Designing a minibinder against Vibrio MutT

The target is the DNA mismatch repair protein MutT from Vibrio.

Target sequence: MKHLSMAVVRKNGKVLVKQRYNQAKDRVFEFPGGAVKEYESATDAAARELFDETKIERVKHSATFSAVNDLGGRTYYAIFNADDQHEAHIEDVEQQHIFQWLTPNEIPLEAFYQADVDFIKRHLLQE

Starting binder sequence: MERIIEELEELKEFLEEVLDRIEEARDQATSPQDVEGFDSMLAATQAAADSVMRAIRAIVEASQ

Folding the sequences together gives this model.
Amino acid sequence: MKHLSMAVVRKNGKVLVKQRYNQAKDRVFEFPGGAVKEYESATDAAARELFDETKIERVKHSATFSAVNDLGGRTYYAIFNADDQHEAHIEDVEQQHIFQWLTPNEIPLEAFYQADVDFIKRHLLQE
Amino acid sequence: MERIIEELEELKEFLEEVLDRIEEARDQATSPQDVEGFDSMLAATQAAADSVMRAIRAIVEASQ
């Protein structure tokens, strides 16, 4: 059983996404995130992973949603609100891991994992 | 102290069962207002589950 938690950070009408390339050289987009640790809340796990990957901290939590995943657990999506002083640092330019702020309509849904697409459609594409 | 932790873990599991039931009701909803209401219930129930996990962690850390 594996629980995953993703940080969905909103700033000025945009959402933070990570762009990388997989081994087949396809462009992939994902939210910052990772596994939930023992005795760790899902929302705290998302905040921890966000800091580890971007150094963003002290954002305001809004809500956390989840869905059953293919690993026997749940994938959580913790939504945070950020302001202009929050910036993501590009950590690994050689591996082409790039953080971007995109409006929900700019998100390339074809390049996201399908489970994340369901979250994006339900909670971010509410125009 | 183990007993309190076990009871809190059971509460967390029950809250997860409630999430499943709310999700099922949302999936059957036909109006946008009902869907929005179920999403509000999901967010609130998840906040309760988060609080239970934080309580467990505090007890575990205090027992060291």

All structures and binding outcomes here come from prediction, not from measurement.

Candidate E16H+D39L+R57L behaves in prediction as a severely compromised binder. In the starting binder, Arg57 rests against target Tyr39, while Glu16 grazes target Tyr76 and Asp39 grazes target Phe65, Arg122 and His123. The candidate has no reliable bound structure, so the loss cannot be traced to any one of the three charges removed.

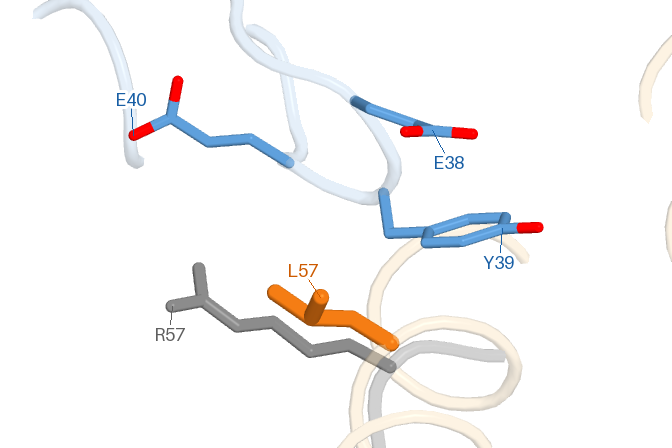
R57L, overlaid on the earlier pose near target Glu38, Tyr39 and Glu40, with the old side chain gray, the new one orange and target residues blue. Dashes in these pictures mark polar contacts in a single prediction; the text goes by what most predictions agree on, which may be fewer bonds.

R54M+V60I probably leaves the binder holding the target far less tightly, by prediction. Methionine cannot keep the salt bridge from binder Arg54 to target Asp44, and isoleucine adds bulk where binder Val60 meets target Tyr39. Either could explain why no convincing complex emerges.

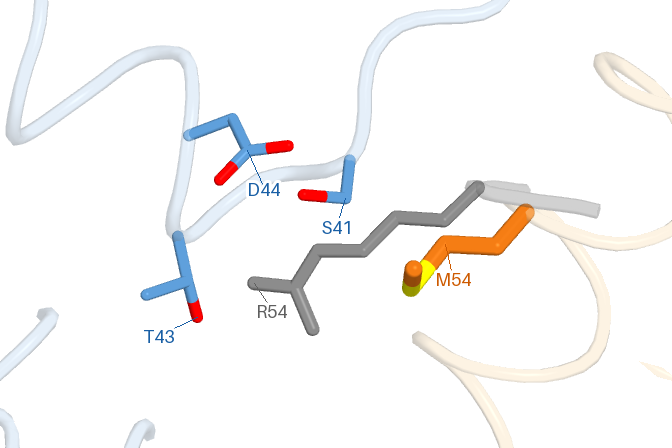
R54M beside target Ser41, Thr43 and Asp44.

The modelled R26W+R57K mutant looks like a long step backward. Binder Arg26 lies against target Arg122 despite their like charges. Tryptophan would remove that repulsion but add a large ring, while lysine shortens the binder side chain lying on target Tyr39. The candidate cannot be placed with confidence, and the cause stays open.

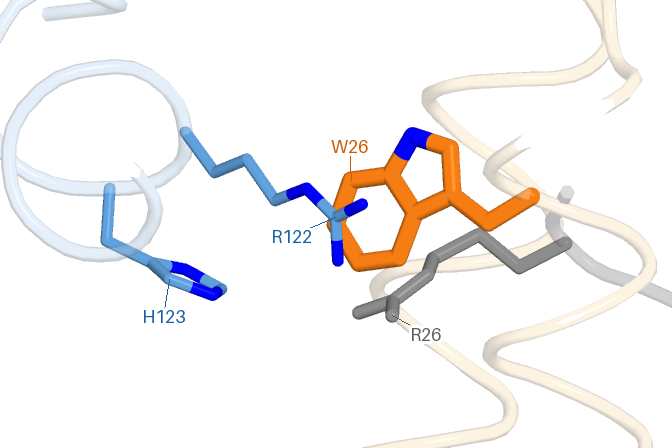
R26W beside target Arg122 and His123.

The D27Y+L42T variant's predicted grip is looser than before. Binder Tyr27 settles against target Arg122 and binder Thr42 against target Phe65, both firmer contacts than their predecessors made. However, binder Glu23 switches its salt bridge from target Arg74 to Arg122, and binder Ala43 leaves target Phe65. These shifts may outweigh the gains. The starting design remains the running best.

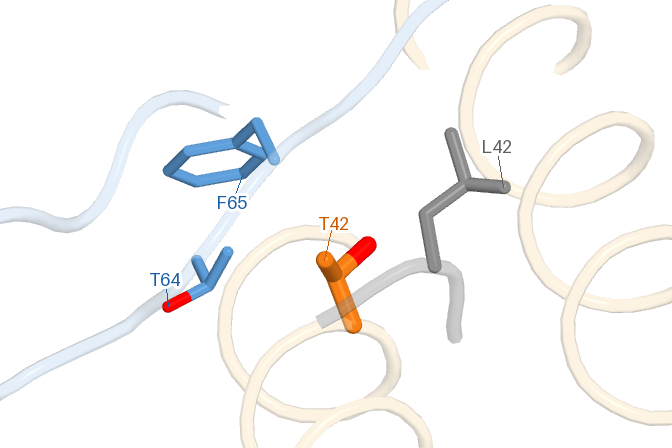
L42T beside target Thr64 and Phe65.

The binder is changed by R21A+A48L, and what follows is a predicted enhancement of binding. Neither position has a lasting contact with the target, before or after, although binder Leu19 now reaches target Arg74. The contacts explain little, but alanine and leucine both favor helices and may steady the binder's fold. Both changes are carried forward in the new running best.

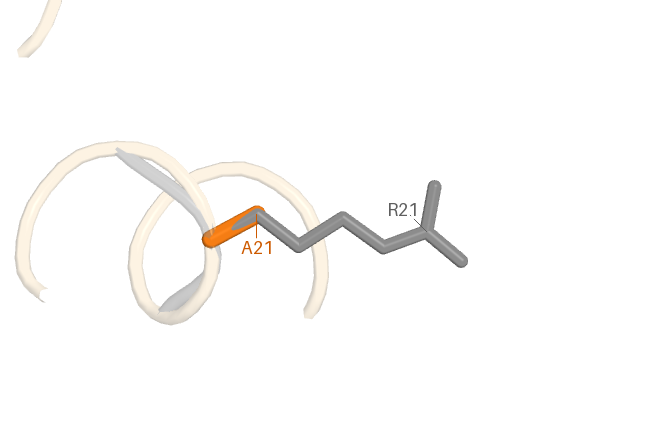
R21A, with no target residue near enough to be drawn.

Once E9S+I56K+V60T is in the sequence, affinity is expected to be lower. The binder loses Glu9's faint touch on target Tyr39. Binder Lys56 and Thr60 still lie against that ring, but they replace hydrocarbon side chains with charged and polar ones, which probably suit an aromatic surface less well.

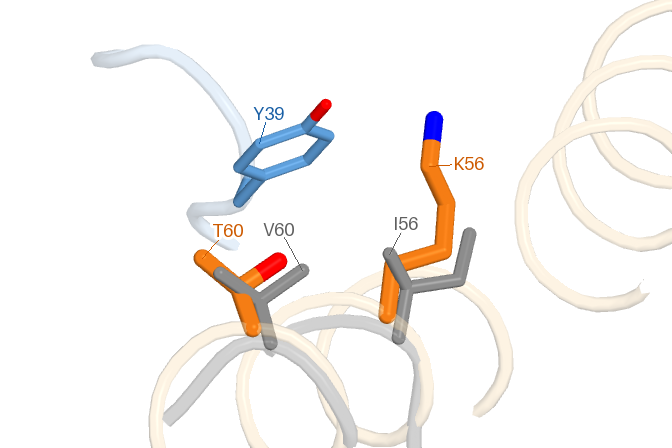
I56K and V60T beside target Tyr39.

Candidate E23D+R26H+R54F is modelled as a much poorer binder, with no dependable placement. Phenylalanine cannot form binder Arg54's salt bridge to target Asp44, and aspartate shortens binder Glu23's reach toward target Arg74. Histidine also alters the contact with target Arg122, so several losses may add together.

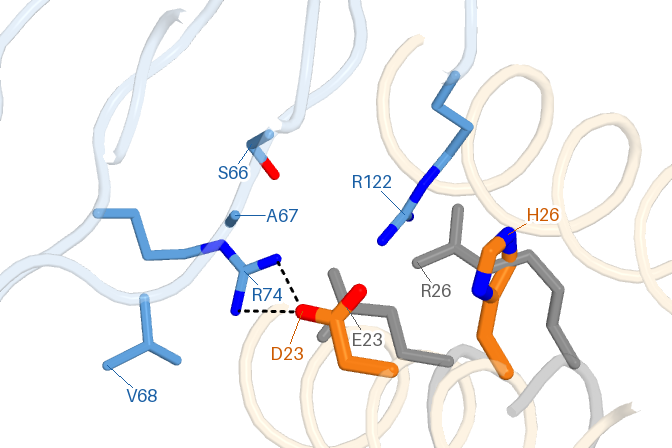
E23D and R26H near target Ser66, Val68, Arg74 and Arg122.

A43G+D50E+M53F is predicted to leave the binder attached far less tightly, and no trustworthy complex results. Glycine removes the methyl group that binder Ala43 sets against target Phe65 and may loosen the helix. Binder Asp50 hydrogen-bonds to target Thr43, and binder Met53 fits against target Tyr39 and Ser41. A longer acid and a rigid ring may fit these places poorly.

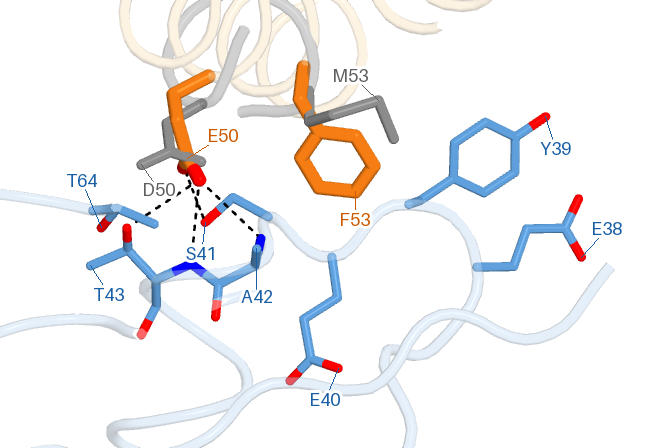
D50E and M53F near target Tyr39, Ser41 and Thr43.

In prediction, the R26A+D50E mutant looks like a major setback, again without a settled binding mode. Alanine gives up binder Arg26's contact with target Arg122. Glutamate keeps the charge of binder Asp50, so its presence in a second failure suggests, without proving, that length matters beside target Ser41 and Thr43.

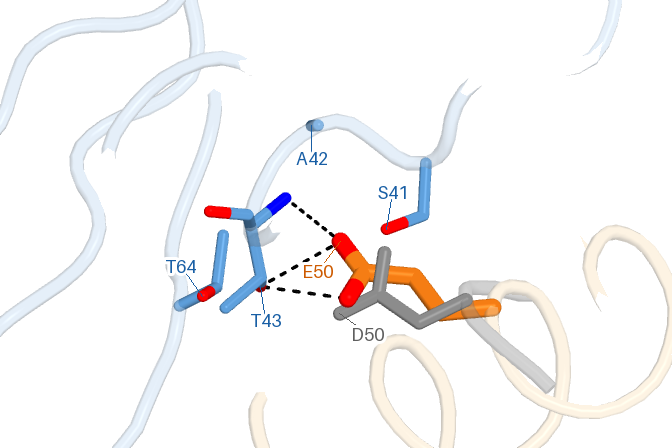
D50E beside target Ser41, Ala42, Thr43 and Thr64.

The D39H+R54Y variant's computed grip is far looser than that of the running best. Binder His39 lies against target His123, as Asp39 does in the running best. Binder Tyr54 hydrogen-bonds to target Ser41 and touches target Asp44, but offers it no opposite charge. That lost pairing is a likely cost, despite a new salt bridge from binder Asp27 to target Arg122.

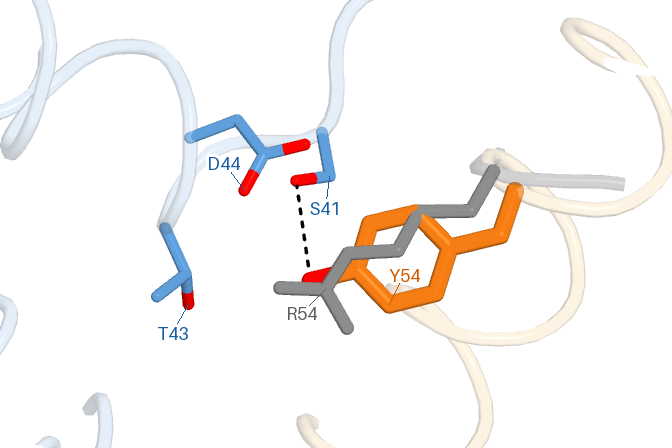
R54Y beside target Ser41, Thr43 and Asp44.

The change R26E+A43S+R57Q brings a large predicted impairment of binding. Binder Glu26 turns the repulsion with target Arg122 into a salt bridge, yet this is not enough. Binder Ser43 puts a hydroxyl against target Phe65, and binder Gln57 only brushes target Tyr39, where arginine lay firmly. Either may contribute to the loss.

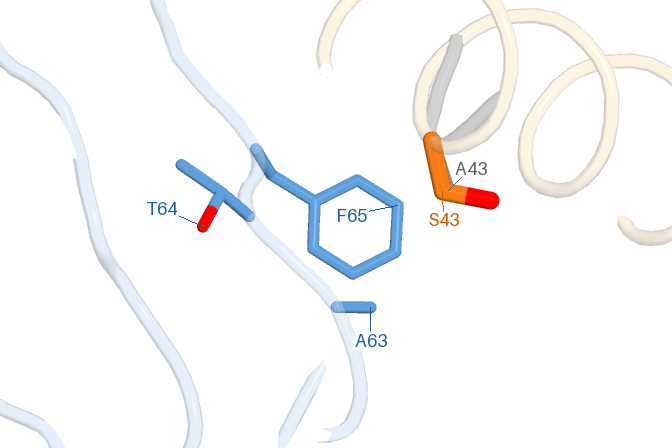
A43S beside target Ala63, Thr64 and Phe65.

With R54Q+R57M+V60A in the sequence, predicted affinity is much lower and the binder's position becomes uncertain. Glutamine removes the charge paired with target Asp44, while the other two changes replace side chains resting on target Tyr39. The end of the binder's second helix probably loses two holds at once.

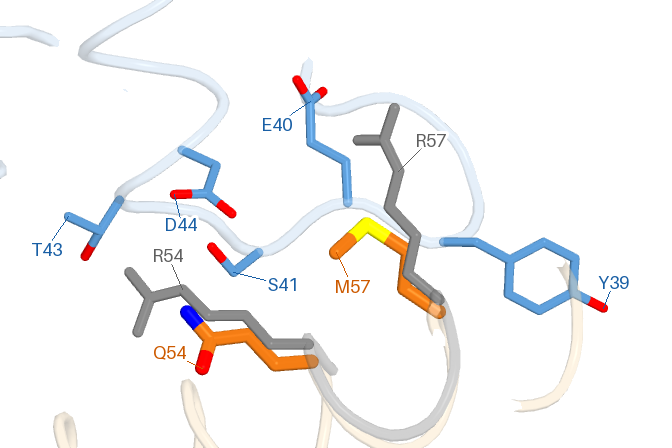
R57M and R54Q near target Tyr39, Ser41 and Asp44.

Candidate D39Q+D50L+V60F behaves as a badly weakened binder in the computation, with no credible bound arrangement. Leucine cannot make binder Asp50's hydrogen bond to target Thr43. The charge removed beside target His123 and the bulk added at target Tyr39 may also count.

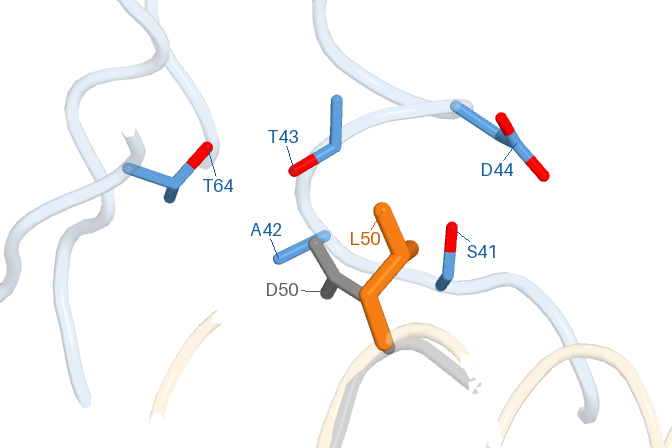
D50L, overlaid on the earlier pose near target Ser41, Thr43 and Asp44.

D39Y+D50L is likewise expected to leave the binder bound far less tightly, with no reliable placement. Binder Val60 is intact here, so crowding at target Tyr39 is not needed for such a loss. The missing hydrogen bond to target Thr43 remains a plausible cause, though it cannot be separated from the new ring beside target His123.

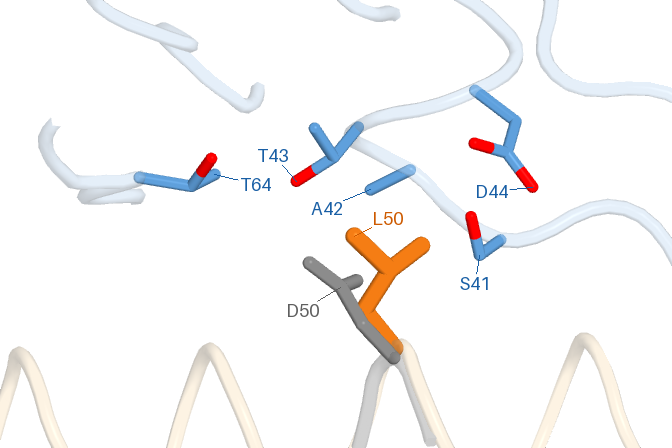
D50L, overlaid on the earlier pose near target Ser41, Ala42, Thr43 and Thr64.

The D20T+R26Y mutant looks like a wash in predicted binding. Binder Thr20 replaces a salt bridge to target Arg74 with a hydrogen bond, while binder Tyr26 lies on target Arg122 without charge repulsion. Binder Glu16 gains contacts with target Arg74 and Tyr76, and binder Asp39 with target Phe65. Gains and losses may cancel, and neither change is kept.

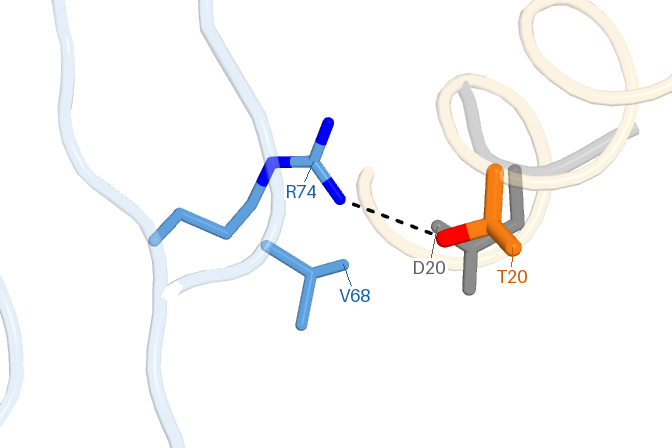
D20T beside target Val68 and Arg74.

The D39W+Q46V+D50Q variant's modelled grip is far looser than before. Valine is shorter than binder Gln46, which spans target Thr64 and Tyr76. Glutamine lengthens and neutralizes binder Asp50, and tryptophan adds bulk near target His123. Without a dependable structure, their effects cannot be told apart.

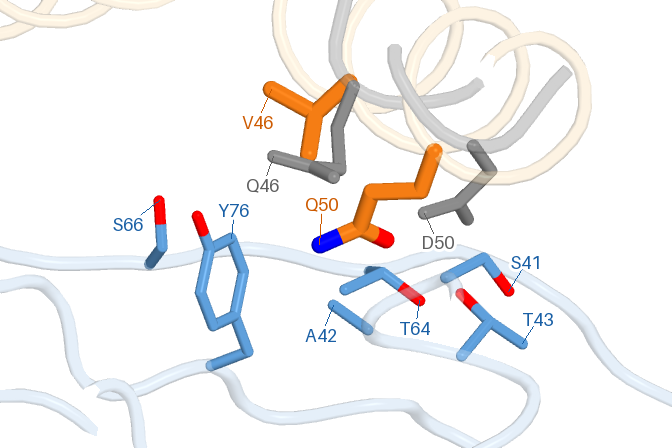
D50Q and Q46V, overlaid on the earlier pose near target Ser41, Thr43, Thr64 and Tyr76.

The binder is changed by E9R+L19Y+E23Y, and the predicted result is enhanced binding. Where binder Leu19 touched target Arg74, Tyr19 lies against target Phe65 and Ser66 and hydrogen-bonds to the latter's backbone. Binder Tyr23 trades the salt bridge with target Arg74 for packing and a hydrogen bond with target Arg122. Binder Glu16 now pairs with target Arg74, and binder Lys12 hydrogen-bonds to target Tyr76, although binder Arg57 leaves target Tyr39. Binder Arg9 only skims target Glu38 and Tyr39, so the tyrosines seem the likelier contributors, but none is tested alone. All three changes are kept.

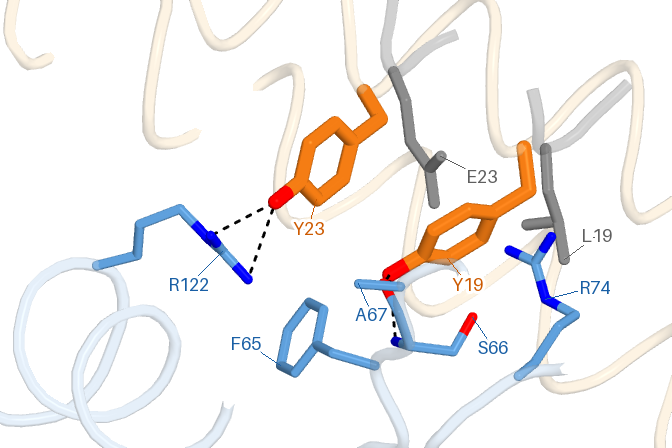
E23Y and L19Y near target Phe65, Ser66, Arg74 and Arg122.

The best design overall carries E9R+L19Y+R21A+E23Y+A48L and is predicted to bind far better than the start, with a confidently modelled interface.

Final binder sequence: MERIIEELRELKEFLEEVYDAIYEARDQATSPQDVEGFDSMLAATQALADSVMRAIRAIVEASQ

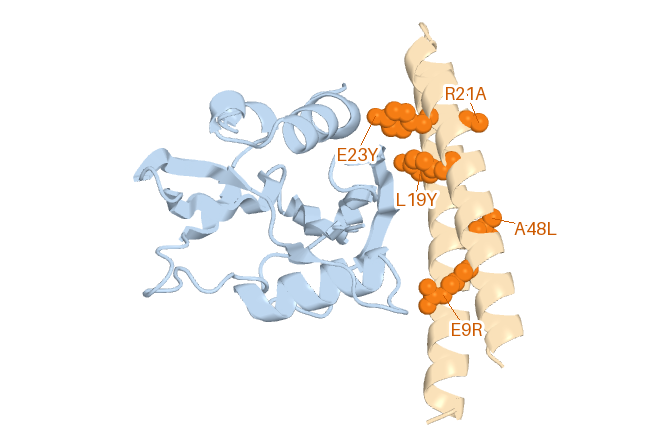
The final complex, with the target pale blue, the binder pale orange and side chains that differ from the start as orange spheres.

The predictions favor a binder that preserves the contact face of its second helix. This means a short acid, Asp50, against target Ser41, Ala42 and Thr43, and positive Arg54 and Arg57, which both pair with target Asp44 in the final complex. Nonpolar binder Met53, Ile56 and Val60 cover target Tyr39, binder Leu42 and Ala43 meet target Phe65, and binder Gln46 spans target Thor64 and Tyr76. Every candidate replacing binder Asp39, Ala43, Asp50, Arg54 or Arg57 fares much worse, though always with other changes present. Such replacements are best avoided, as are polar side chains at binder positions 56 and 60.

The first helix allows more variation. There the predictions favor tyrosines at binder positions 19 and 23, offering both a ring and a hydrogen bond, with binder Glu16 and Asp20 supplying negative charge to target Arg74. Away from the interface, they favor binder Ala21 and Leu48 as a pair. A new salt bridge to target Arg122 does not rescue any candidate that gives up established contacts elsewhere.